# Nanobody edits against bacterial ribonuclease P protein component

Target, bacterial ribonuclease P protein component: MRRQLRLRRRTDFDAVFQRGKLLSNRMLVLRSLPNQLPHNRYGFTTSKRLGNAVVRNRVRRRLREGIRSLQARPGWDVVVSARIAAAQADFHQLKTAVANLFARAGILAKDPDASGGEKLP

Starting nanobody, numbered sequentially: QVQLQESGGGLVQAGGSLRLSCAASGTTGSIFSGGWYRQAPGKEREFVAAIFSDGDTYYADSVKGRFTISRDNAKNTVYLQMNSLKPEDTAVYYCAVIVFVRSRRRYLSYWGQGTQVTVSS

Predicted complex (target, then binder):
Amino acid sequence: MRRQLRLRRRTDFDAVFQRGKLLSNRMLVLRSLPNQLPHNRYGFTTSKRLGNAVVRNRVRRRLREGIRSLQARPGWDVVVSARIAAAQADFHQLKTAVANLFARAGILAKDPDASGGEKLP
Amino acid sequence: QVQLQESGGGLVQAGGSLRLSCAASGTTGSIFSGGWYRQAPGKEREFVAAIFSDGDTYYADSVKGRFTISRDNAKNTVYLQMNSLKPEDTAVYYCAVIVFVRSRRRYLSYWGQGTQVTVSS
């Protein structure tokens, strides 16, 4: 993962947890906050209830890979938190769960080849 | 090349109803979700409702119990039934569709041009 894609500072994490918009589904919780940067930054959280370190690392890796299948608009700090059901999910289910939250958050990029579509602010 | 056509907006008195339609054409991939967003003058765009390919629906708290989202897969159309309308619902309503675009290997959004809804007191 590129270093510009990660939330690293505690104050940035705290801002997302305190001011970010919260969405959830059965597997995940997403918090998103505008960041005024030309890129997105991502954080991932997993609790000990998810399983041992191997399980938690696998879930984090799969979430990062699922985000690579998305093209998000720049300018967002995003924290994805895994719920218990995420440990039981296969990769397709996790990818679909991430896509669900990004779609609902309204942060997915438009198709760059779509001419005539209306730009939104 | 996906194109969206919104219809069903207009002027209505408070307490009235409107039904918005969003017809999608030109899709080459599976439609993952359809939804509605709205923007009032001087305000940020906000999520209203979404329906996903698995049938799950999501609503903003401000519209729960008054608005109902549905889809007709045969017509490739998403509907928003808006009941008990309030002046605060006055906005331009945008349809958005999320498609997994196989050539890009990405979930991408496509947006309509918007339809005005005005609720008079």

All structures and all gains or losses in binding were computed predictions, never checked by experiment.

## 1. F52→D

The starting nanobody served as the first reference. F52→D replaced a CDR2 ring that lay against target helix residues N100, A103 and R104. Predicted binding was far weaker, and the edit was dropped. No reliable pose emerged; aspartate probably could not replace the ring's broad packing surface, despite the nearby arginine.

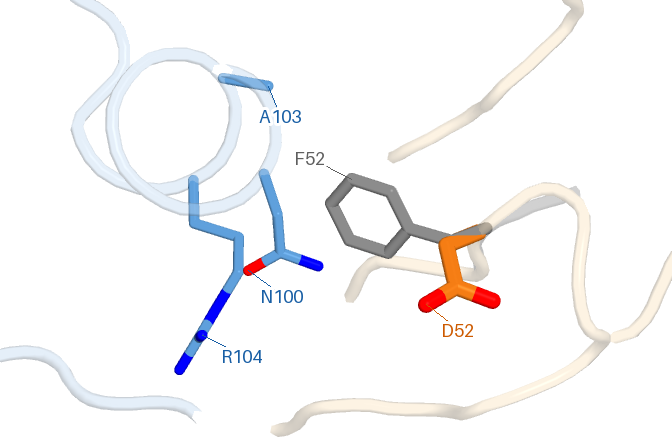
F52→D overlaid on the reference pose, with the old side chain gray, the new one orange and target N100, A103 and R104 blue. In every panel, a dashed line is a polar contact in that particular model; the description keeps to bonds found in a majority of the models.

## 2. R104→Y, Y107→L, L108→V

In CDR3, binder R104 had formed a salt bridge with target D111, Y107 had contacted target S69, L70, K95 and A99, and binder L108 had met target Q71 and D111. The modelled interaction got much weaker, so the reference stood. The nanobody could not be placed confidently, perhaps because a charge pair and aromatic packing were removed together.

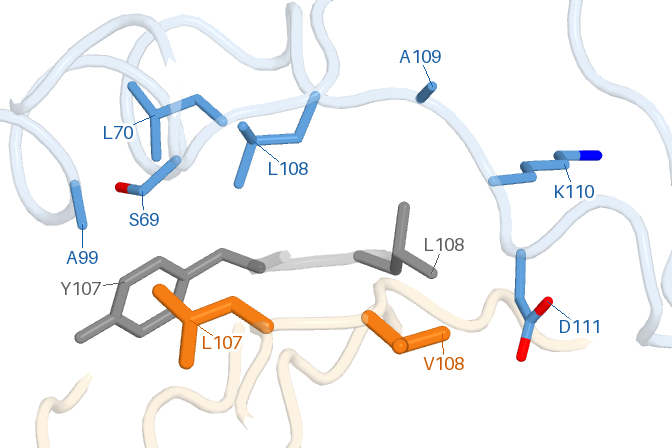
Y107→L and L108→V overlaid on the reference pose, near target S69, L70, A99 and D111.

## 3. G34→M

G34→M added a side chain at a CDR1 position with no lasting target contact. It was predicted to strengthen binding, and this design became the reference. M34 also stayed off the target, but binder Q1 gained a hydrogen bond to the target D113 backbone, and binder Y37 met target G106. Methionine may have acted indirectly, by steadying the nanobody's binding face.

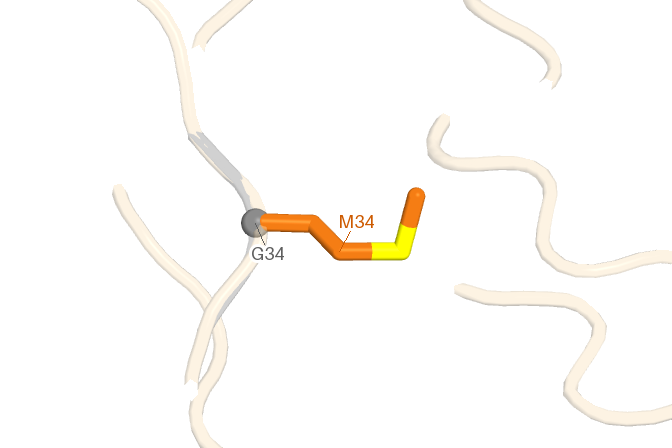
G34→M, with no target residue close enough to draw.

## 4. F32→L, Y107→L, S109→G

Binder F32 had rested on target T96, A99 and N100, and Y107 on target L70 and A99. S109 had hydrogen-bonded to the target backbone at L108, A109 and D111. Predicted binding was much weaker, and nothing was kept. No dependable pose was found; smaller side chains and a more flexible CDR3 may both have contributed.

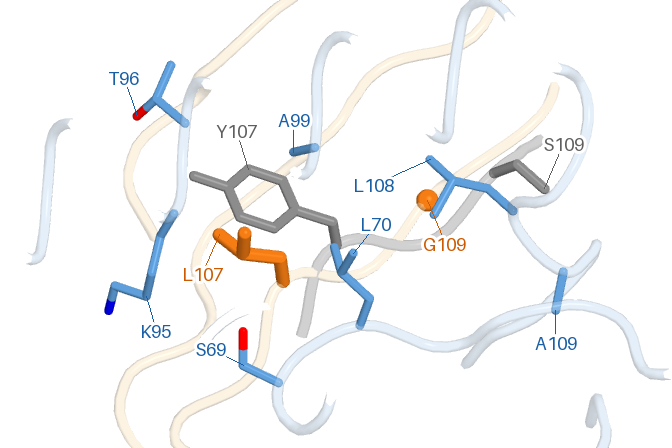
Y107→L and S109→G beside target L70, A99, L108 and A109.

## 5. F32→W, R106→K, Y107→D

Binder F32 and Y107 had flanked target A99, while R106 only grazed target S69 and Q71. These edits were predicted to weaken binding greatly and were discarded. The pose was uncertain. Tryptophan might have crowded the helix, or aspartate might have been costly to bury beside nonpolar target L70.

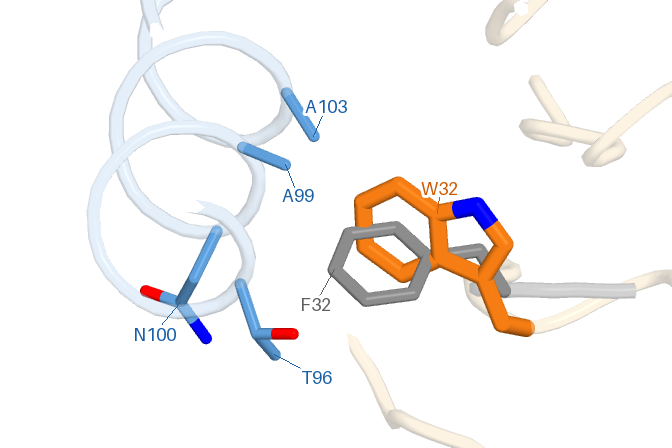
F32→W overlaid on the reference pose, with target T96, A99, N100 and A103.

## 6. R104→D, L108→I, Y110→I

Binder R104 had paired with target D113, while binder L108 and Y110 touched target D111, the tyrosine also through a hydrogen bond. The modelled interaction got weaker, leaving the reference unchanged. In a different pose, D104 and I110 had no stable contacts and I108 just brushed target P38. The target's acidic loop plausibly repelled the new aspartate, though that edit was not isolated.

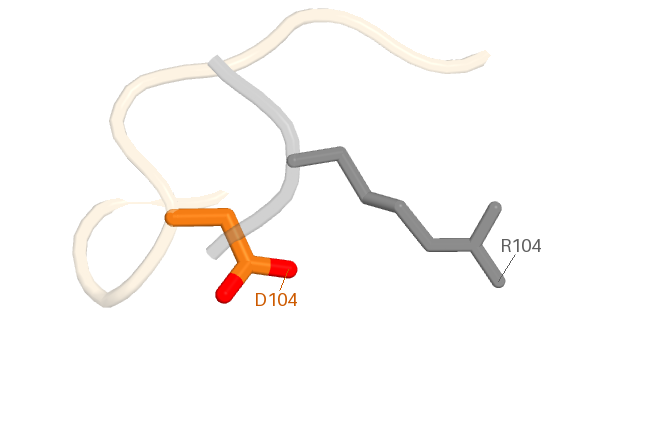
R104→D, with the reference overlaid on the new pose and no target residue within drawing range.

## 7. F32→Y, F52→E, S109→E

Binder F32 and F52 had covered the target helix from T96 to R104, and S109 had held the backbone of the following loop. Predicted binding was far weaker, and the edits were set aside. No trustworthy pose remained, possibly because two glutamates put charge where neutral residues had fitted closely.

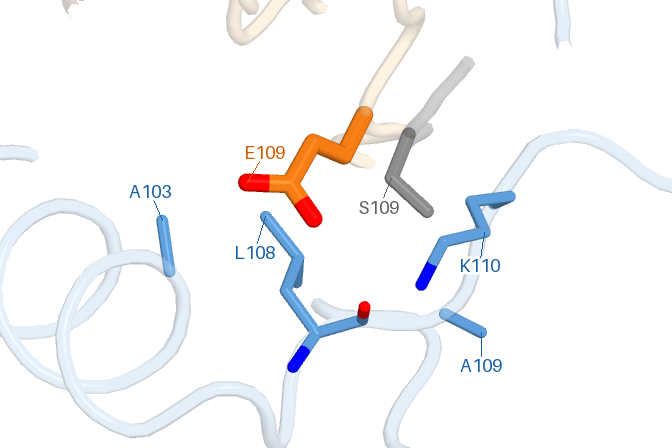
S109→E beside target A103, L108, A109 and K110.

## 8. F52→D, L108→F, S109→L

Binder F52 had touched target N100, A103 and R104, binder L108 had touched target D111, and S109 had bonded to the neighbouring loop backbone. The modelled interaction got far weaker, and the reference was retained.

The pose shifted, bringing D52 to target T96 and F108 to target Q71 and D111. L109 leaned on target L108 and kept a backbone bond to target A109. F52→D was a likely cause, having been damaging alone in design 1.

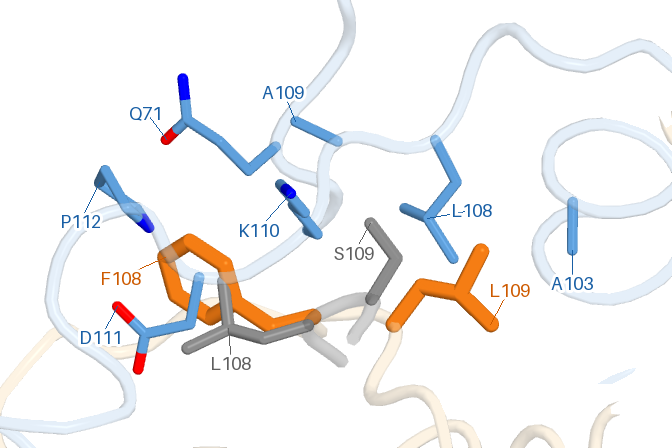
S109→L and L108→F with target Q71, L108, A109 and D111.

## 9. Y58→D, R106→K, S109→A

Y58 in CDR2 had lain against target N100 and R104, R106 had skimmed target S69 and Q71, and S109 had bonded to the backbone around target A109. The combination was predicted to weaken binding sharply and was dropped. Without a reliable pose, loss of the tyrosine ring and serine hydroxyl was only a tentative explanation.

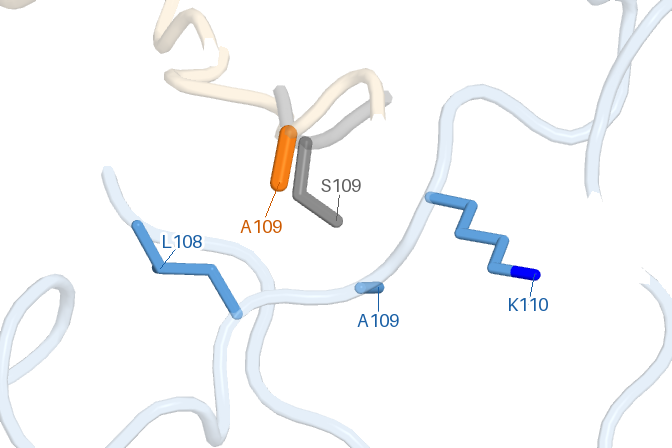
S109→A next to target L108, A109 and K110.

## 10. Y58→L, L108→R, Y110→L

Binder Y58 had contacted target N100 and R104, binder L108 target D111, and Y110 target D111 and A114. The reference stayed, as predicted binding was much weaker. No convincing placement emerged. Any attraction between arginine and the acidic loop apparently failed to offset the loss of both tyrosines.

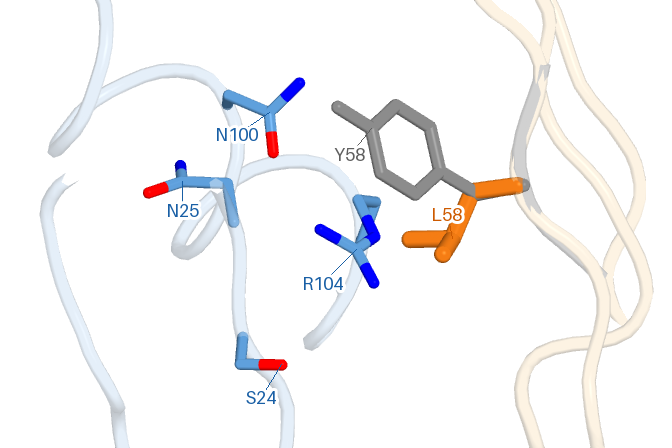
Y58→L overlaid on the reference pose, near target S24, N25, N100 and R104.

## 11. Y58→I, R106→K, Y107→Q

Binder Y58 had packed against target N100 and R104, and Y107 against target L70 and A99; R106 had only glanced off target S69 and Q71. The modelled interaction got far weaker, and no edit was carried forward. The pose was unresolved, perhaps because packing was lost at two separate patches.

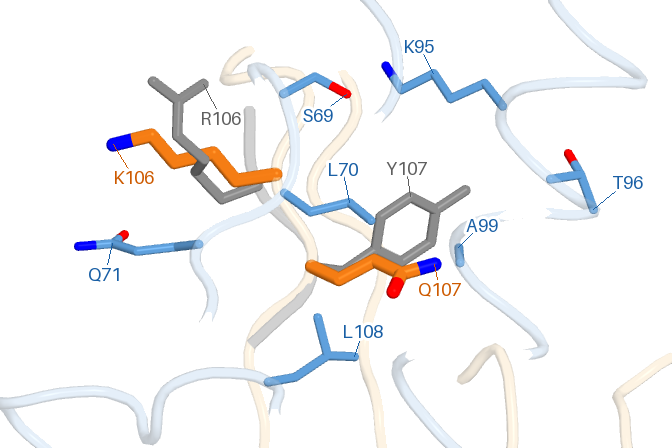
Y107→Q and R106→K overlaid on the reference pose, with target S69, L70, Q71 and A99.

## 12. L108→Y

L108→Y enlarged a CDR3 residue that had rested on target D111. Predicted binding was essentially unchanged, so the reference stood. Y108 spread across target K110, D111 and P112, but hydrogen bonds from binder S109 to target D111 and from binder Q1 to target D113 disappeared. Gains and losses may have cancelled.

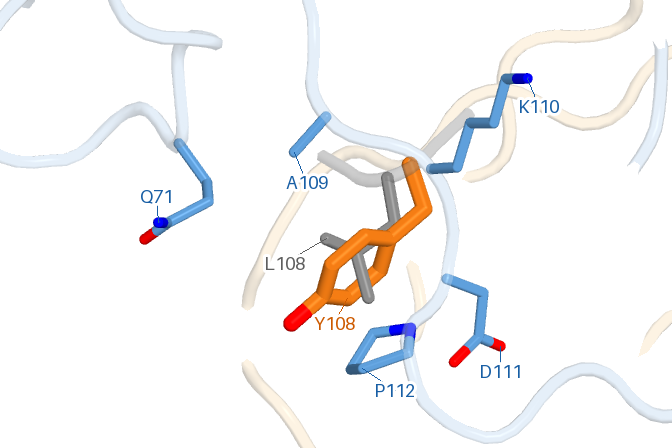
L108→Y with target Q71, K110, D111 and P112.

## 13. I98→V, V101→R, L108→Y

In CDR3, I98 had touched target L108, V101 had lacked a steady partner, and binder L108 had touched target D111. The modelled interaction got stronger, and all three edits entered the reference.

R101 formed salt bridges with target D111 and D113, V98 met target A103 and L108, and Y108 lay on target D111 and P112. Since L108→Y alone had been neutral, charge pairing by R101 seemed the likeliest reason, although its effect was not separated from I98→V.

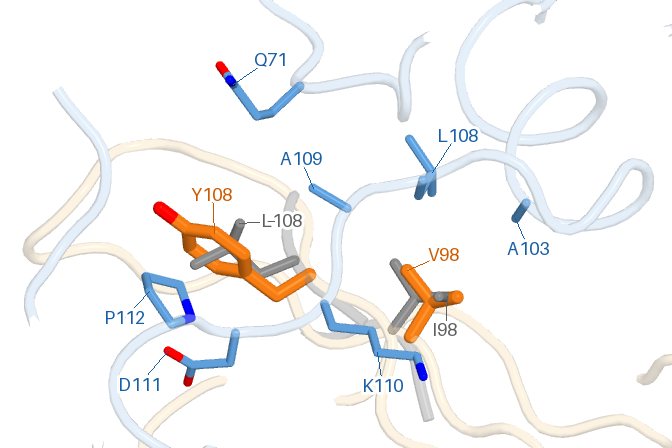
L108→Y and I98→V with target A103, L108, D111 and P112.

## 14. F32→H, R101→G, Y108→N

Binder F32 had sat on target T96, A99 and N100, R101 had bridged target D111 and D113, and Y108 had covered target D111 and P112. Predicted binding was far weaker, and the edits were rejected. The nanobody adopted another pose, with H32 on target L33, the G101 backbone bonded to target R19, and N108 without a steady contact. Disturbing helix and loop contacts together probably undid the earlier arrangement.

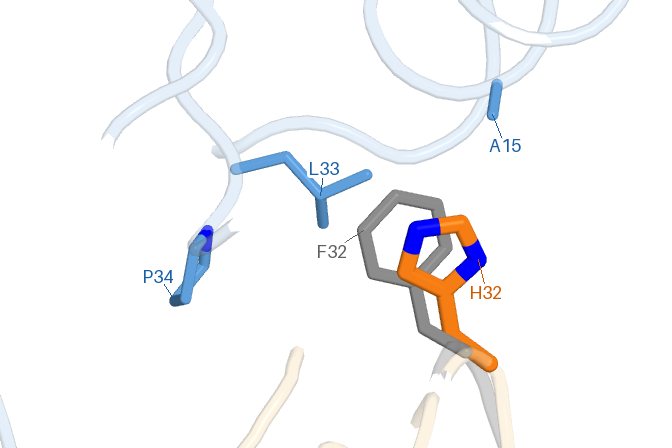
F32→H, with the reference overlaid on the new pose, near target A15, L33 and P34.

## 15. F100→E, Y107→I, S109→I

Binder F100 had made no persistent contact, Y107 had lain on target L70 and A99, and S109 had bonded to the backbone of target L108 and A109. These edits were predicted to strengthen binding, and the design became the reference.

In a shifted pose, I107 made backbone hydrogen bonds with target S69 and Q71 and packed against target L70 and K95. I109 nestled against target L108 and A109, keeping its backbone bond to the latter, while E100 merely grazed target K95. The β-branched isoleucines may have favored an extended backbone suited to such pairing, but no edit was tested alone.

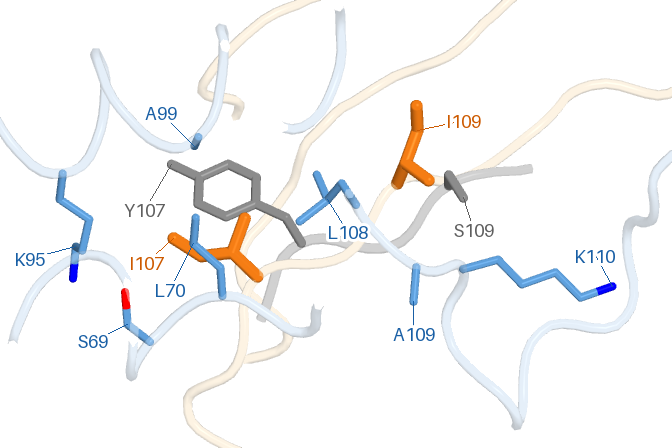
Y107→I and S109→I with target S69, L70, K95, L108 and A109.

## 16. S53→M

S53→M lengthened a CDR2 residue that had lightly brushed target T96. The modelled interaction stayed about the same, and the edit was not kept. M53 found no steady partner, suggesting that this position contributed little.

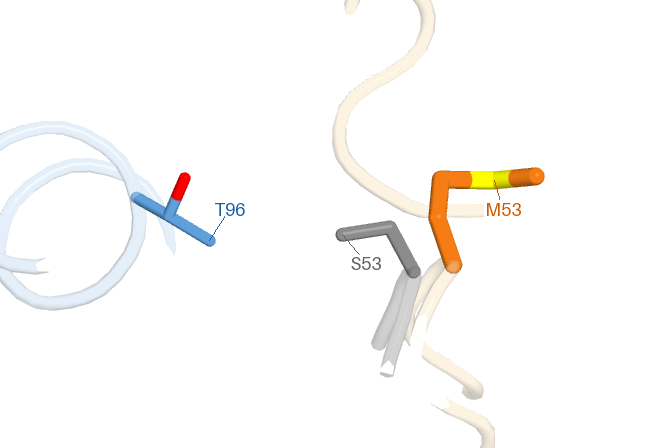
S53→M near target T96.

## Best design and what the predictions favored

Design 15 was the best overall: QVQLQESGGGLVQAGGSLRLSCAASGTTGSIFSMGWYRQAPGKEREFVAAIFSDGDTYYADSVKGRFTISRDNAKNTVYLQMNSLKPEDTAVYYCAVVVERRSRRRIYIYWGQGTQVTVSS

It carried G34→M, I98→V, F100→E, V101→R, Y107→I, L108→Y and S109→I. Predicted binding was far stronger than at the start, and the interface was modelled with confidence.

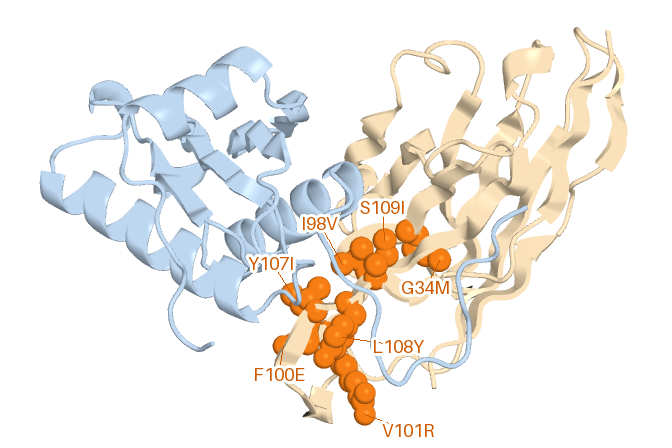
The final complex, with the target pale blue, the binder pale orange and side chains that differ from the start as orange spheres.

Along the target helix from H92 to R104, the predictions favored keeping the binder's aromatic F32, F52 and Y58. At the acidic loop around target D111 and D113, they favored arginines at binder 101 and 104 and a hydrogen-bonding tyrosine at 110; binder 108 accepted leucine or tyrosine. Methionine at binder 34 helped without steady target contact.

Near target L70 and L108, the favored combination had β-branched, nonpolar residues at binder 98, 107 and 109, the last two also pairing with the target backbone. Hydrophobicity alone may not have sufficed, since designs with leucine at 107 or 109 fared poorly, albeit alongside other edits.

The predictions argued most directly against aspartate at binder 52. With less certainty about individual edits, they also disfavored combinations placing acids at binder 58, 104, 107 or 109, or stripping contacts from the helix and the acidic loop at once.